The target is a 4Fe-4S binding protein from a Bacillota bacterium.

Target sequence: MTEDIQEMTRETEAGDWRLRKDLCKGCGLCIEVCESGALEFSSELGPYGSYVVQPSEADCTGCGQCADICPDGAITLS

Starting antibody Fv, with heavy (HC) and light (LC) chains each numbered sequentially: VH: DVQLQESGPGLVKPSQSLSLTCSVTGYSIKNGRAWNWIRQFPGNKLEWMGYIYSDGDTSYNPSLKNRVSITRDTSKNQFFLKLNSVTAEDTARYYCTRRQTTTAYWGQGTLVTVSA VL: DIVMTQSQKFMSTSVGDRVSITCKASQNLMRQVAWYQQKPGQSPKLLIYSASNRATGVPDRFTGSGSGTDFTLTINNMKSEDLADYFCQQALMSFRTFGAGTKLELK

All structures here are computed, so read every effect on binding as a prediction rather than a measurement.

The first mutant carries LC Arg96Val in CDR-L3. In the parent, the best design so far, this arginine hydrogen-bonds to target Thr9 and forms a salt bridge with Glu11 on the same strand. The swap is predicted to be very harmful. No reliable bound arrangement emerges, probably because valine is short and nonpolar and can replace neither interaction.

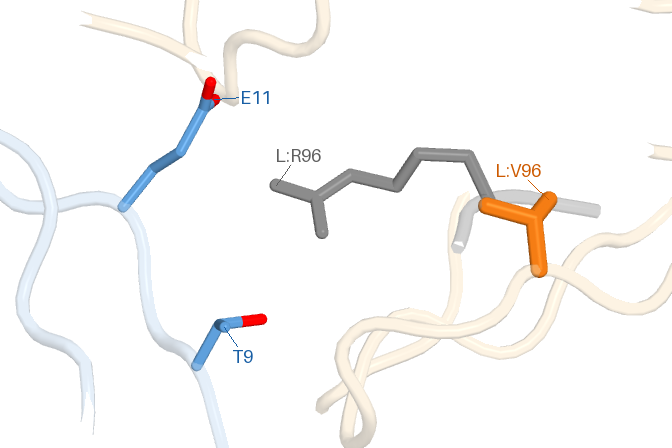
LC Arg96Val beside target Thr9 and Glu11, with the old side chain gray, the new one orange and target residues blue. These views use one predicted model apiece and draw its polar contacts as dashes; only those that persist from model to model count as bonds in the text.

HC Tyr53Trp enlarges a CDR-H2 ring that rests against target Asp16 and Arg18. The prediction is that this is harmless. Tryptophan keeps both neighbors and reaches Thr9, while HC Arg33 and Thr101 gain contacts and LC Ala91 loses its backbone hydrogen bond to target Thr9. There seems to be room for a larger ring, but no net reward. A tie leaves the parent in place.

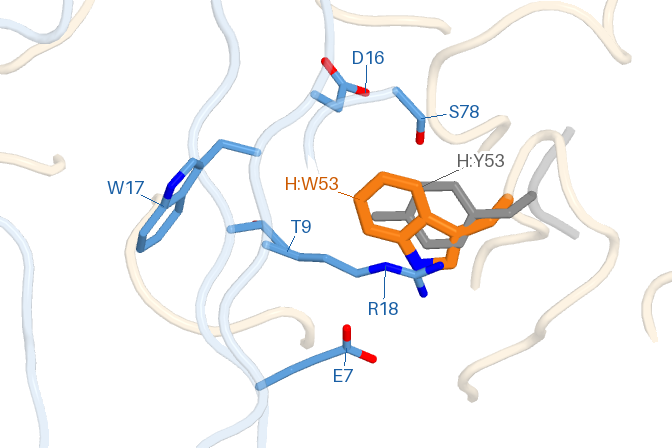
HC Tyr53Trp with target Thr9, Asp16, Arg18 and their neighbors.

LC Met30Arg alters a CDR-L1 residue lying against target Gln54 and Pro55. The predicted effect is neutral. Arginine touches Gln54 and Glu57, but the binder shifts and loses contacts with target Met8, Thr9 and Glu13. Any benefit from placing positive charge near Glu57 may be offset by those losses.

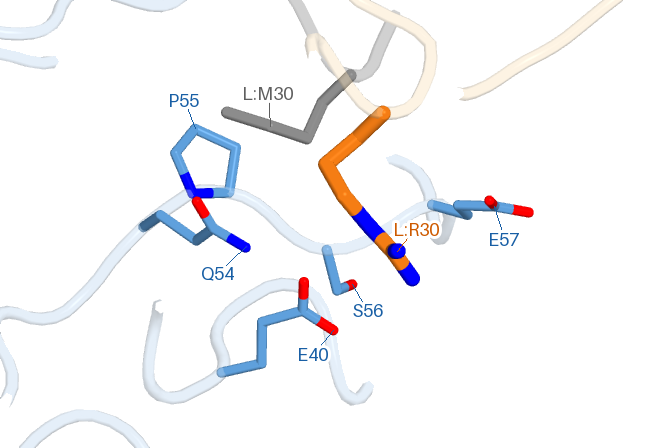
LC Met30Arg near target Gln54, Pro55 and Glu57.

In CDR-H3, HC Arg99Gln removes the charge from a residue salt-bridged to target Asp16. This is predicted to be severely harmful, and the mutant has no dependable placement on the target. Glutamine can still donate hydrogen bonds, so the arginine's charge or reach is probably what matters on this acidic surface.

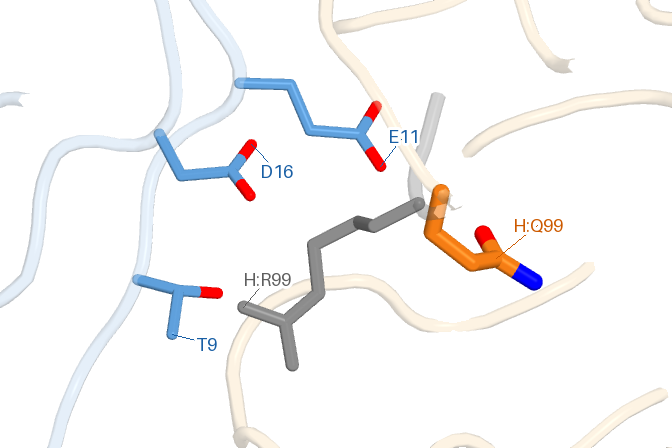
HC Arg99Gln with target Thr9, Glu11 and Asp16.

HC Tyr53Phe takes the hydroxyl off the ring that meets target Asp16 and Arg18. Losing it is predicted to be harmless. Phenylalanine keeps both contacts and adds Ser78, and HC Thr101 gains a hydrogen bond to target Glu13. Three aromatics now perform alike here, which suggests that the ring matters more than its polar group.

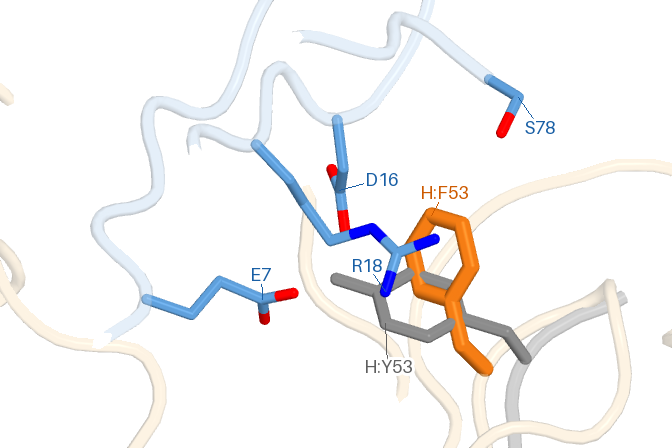
HC Tyr53Phe with target Asp16, Arg18 and Ser78.

The next mutant combines LC Gln32Tyr in CDR-L1 with LC Asn53Asp in CDR-L2. The glutamine only grazes target Thr9, Arg10, Glu11 and Pro55, and the asparagine grazes Asp59. Together the swaps are predicted to be harmful. Tyrosine lies against Arg10 and Pro55 and hydrogen-bonds to Arg10 and the Ser56 backbone, while the aspartate makes no lasting contact. However, LC Arg31 now sits near target Arg10, and contacts with Thr9 and Glu13 disappear. Repulsion between the arginines, or between the new aspartate and target Asp59, could be responsible, but neither swap is tested alone.

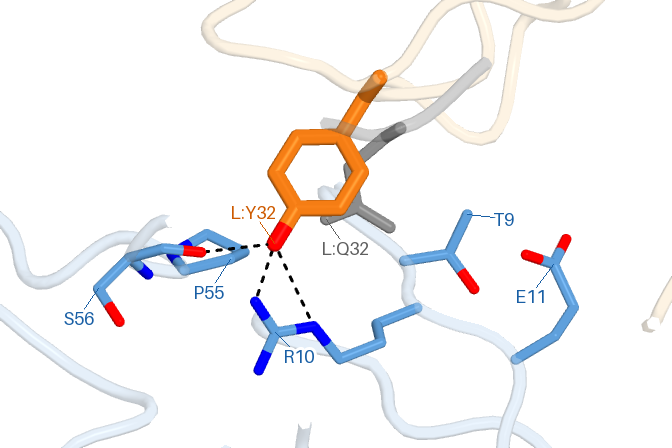
LC Gln32Tyr near target Arg10, Pro55 and Ser56.

HC Arg33His in CDR-H1 comes with HC Tyr60Asp in CDR-H2. The arginine hydrogen-bonds to the backbone of target Ala14, and the tyrosine has no consistent partner. Predicted binding is essentially unchanged. His33 makes a backbone-to-backbone hydrogen bond with target Ser78, perhaps compensating for the old bond, and Asp60 stays out of contact.

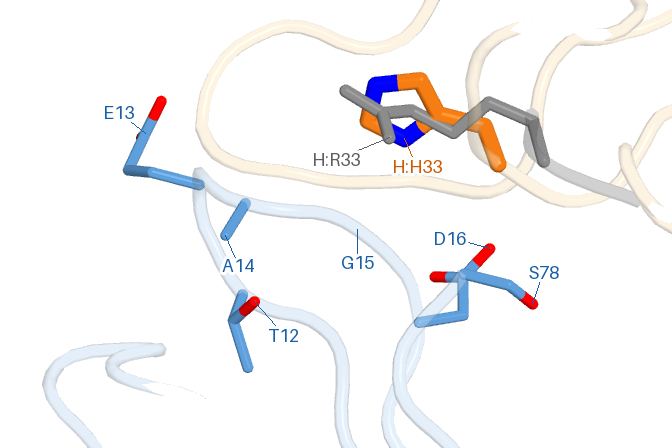
HC Arg33His with target Ala14, Asp16, Ser78 and nearby residues.

LC Arg96His puts a polar ring in place of the arginine that holds target Thr9 and Glu11. The swap is predicted to be very harmful, leaving no trustworthy model of the complex. Histidine is shorter and mostly uncharged at neutral pH, so hydrogen-bonding ability alone appears insufficient.

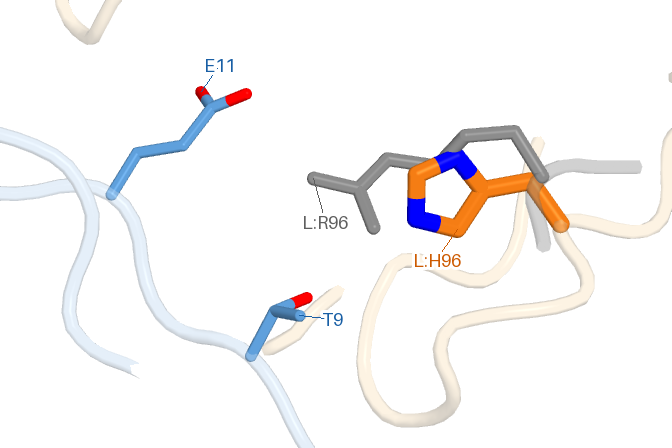
LC Arg96His beside target Thr9 and Glu11.

HC Tyr51Phe removes a CDR-H2 hydroxyl bonded to target Glu7, and in the same mutant LC Arg96Met replaces the partner of Thr9 and Glu11. The pair is predicted to be highly harmful. Again the binder finds no convincing position. Methionine offers length without charge, and the earlier results suggest that losing Arg96 is explanation enough, so the effect of Phe51 remains unknown.

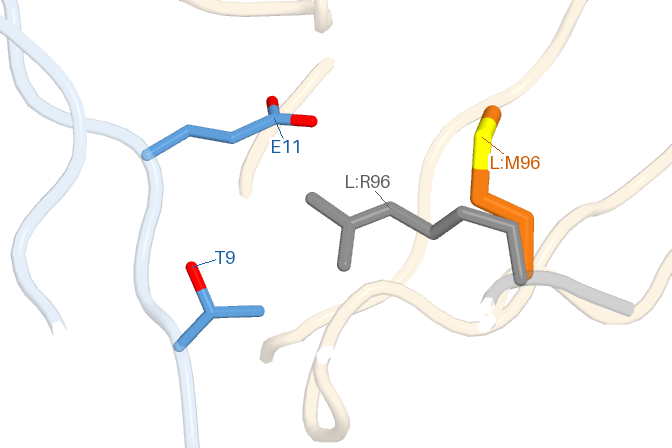
LC Arg96Met beside target Thr9 and Glu11.

LC Ser94Tyr and LC Phe95Tyr change adjacent CDR-L3 residues. The serine shares a backbone hydrogen bond with target Glu7, and the phenylalanine touches Ile5. This combination is predicted to be harmless. Tyr94 keeps the bond and leans on Ile5 and Glu7, while Tyr95 loses steady contact and HC Tyr53 leaves target Asp16. The bond probably survives because it needs no particular side chain.

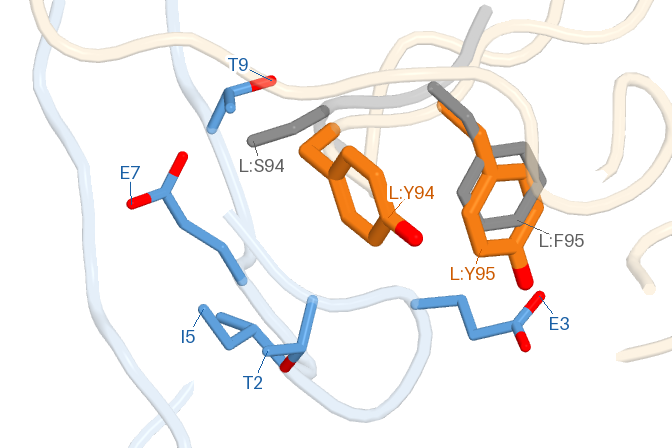
LC Ser94Tyr and Phe95Tyr near target Ile5 and Glu7.

HC Thr102Ser trims a methyl group from a CDR-H3 residue that touches Glu13, in a target loop. The swap is predicted to be helpful, and this mutant becomes the parent. Serine has no persistent target contact, so the contacts do not explain the gain.

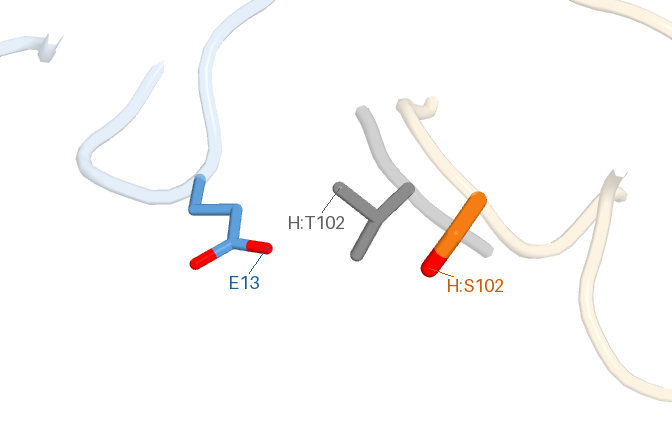
HC Thr102Ser near target Glu13.

With Ser102 in place, HC Thr101Leu changes the neighboring residue, which lies against target Glu11 and Thr12. It makes no appreciable predicted difference. Leucine extends the contact to Glu13, but LC Ala91 and Leu92 lose backbone hydrogen bonds to target Thr9. Extra nonpolar bulk probably gains little among glutamates.

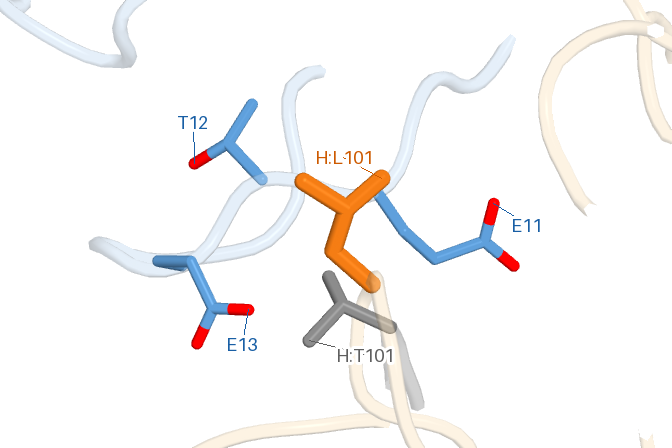
HC Thr101Leu with target Glu11, Thr12 and Glu13.

HC Ala34Arg in CDR-H1 is paired with LC Arg96Tyr. The alanine's backbone hydrogen-bonds to target Asp16, while Arg96 engages Thr9 and Glu11. The prediction is strongly harmful, with no credible binding arrangement. Every mutant lacking LC Arg96 has fared this way, so HC Arg34 cannot be judged separately, though it evidently does not rescue the loss.

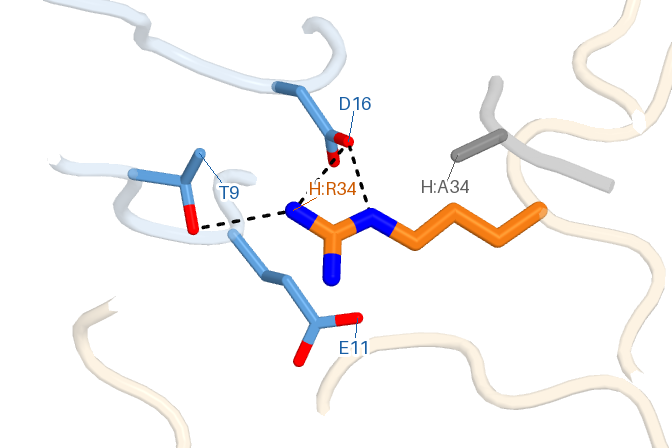
HC Ala34Arg with target Thr9, Glu11 and Asp16.

HC Gln100Ala shortens a CDR-H3 residue that only brushes target Glu11 in the current parent. This is predicted to be helpful, and the swap is carried forward. Alanine also just brushes Glu11, and the changes appear elsewhere. HC Thr101 now hydrogen-bonds to the backbone of target Thr12 and Glu13, and LC Met93 reaches Lys21, although backbone hydrogen bonds from the binder to Asp16 and Thr9 are lost. The smaller side chain may let CDR-H3 settle more favorably.

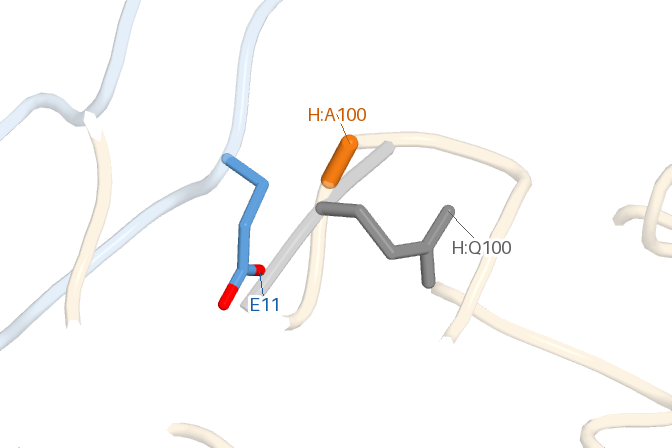
HC Gln100Ala near target Glu11.

HC Thr101Lys is tried together with LC Ala91Asn in CDR-L3. The threonine makes those new bonds to the target's Thr12 and Glu13 backbone, while the alanine has only slight contact with Thr9. The two swaps are predicted to be helpful, and both are kept. Lysine runs along Glu11, Thr12 and Glu13 and forms a salt bridge with Asp59. Asparagine hydrogen-bonds to Glu11 and, through its backbone, to Thr9. HC Arg33 and LC Gln32 gain bonds to the target backbone, while LC Arg31 gives up Asp59, and HC Tyr51 and Tyr53 lose hydrogen bonds to target Glu7 and Ser78. Positive charge and a hydrogen-bond donor both plausibly suit this acidic patch, but the credit cannot be divided between them.

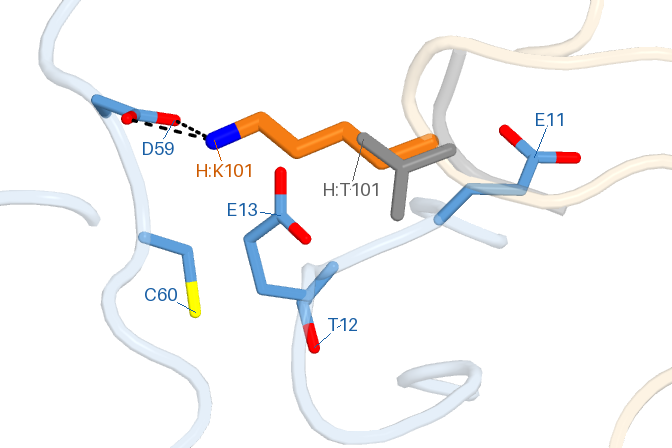
HC Thr101Lys with target Glu11, Thr12, Glu13 and Asp59.

That mutant is the best overall, carrying HC Gln100Ala, Thr101Lys and Thr102Ser with LC Ala91Asn. It is predicted to bind far better than the starting design, with moderate confidence in the modeled interface.

Final sequence: VH: DVQLQESGPGLVKPSQSLSLTCSVTGYSIKNGRAWNWIRQFPGNKLEWMGYIYSDGDTSYNPSLKNRVSITRDTSKNQFFLKLNSVTAEDTARYYCTRRAKSTAYWGQGTLVTVSA VL: DIVMTQSQKFMSTSVGDRVSITCKASQNLMRQVAWYQQKPGQSPKLLIYSASNRATGVPDRFTGSGSGTDFTLTINNMKSEDLADYFCQQNLMSFRTFGAGTKLELK

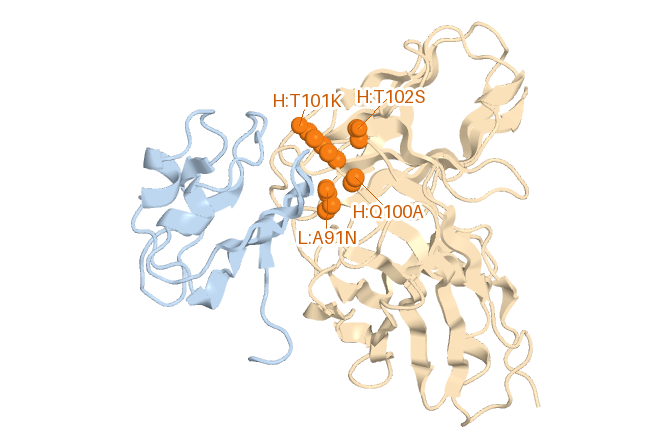
The final complex, with the target pale blue, the binder pale orange and side chains that differ from the start as orange spheres.

For this target, the predictions favor a binder that follows the strand from Glu7 to Thr12 and meets the surrounding acids with long, positive side chains. The clearest requirements are arginine at LC 96, against target Thr9 and Glu11, and arginine at HC 99, which begins at Asp16 and ends against Glu11 as HC Arg33 takes over the salt bridge. LC Leu92 and Ser94 hold the strand backbone to backbone. An aromatic at HC 53 covers target Asp16 and Arg18, while HC Asp55 and Asp57 pair with Arg18, although these acids are never varied.

The predictions also favor small residues at HC 100 and 102, and lysine at HC 101 together with asparagine at LC 91. They argue against replacing either key arginine with a neutral residue, and against combining LC Tyr32 with Asp53. Added bulk at HC 53 or nonpolar bulk at HC 101 is tolerated, but brings no predicted gain.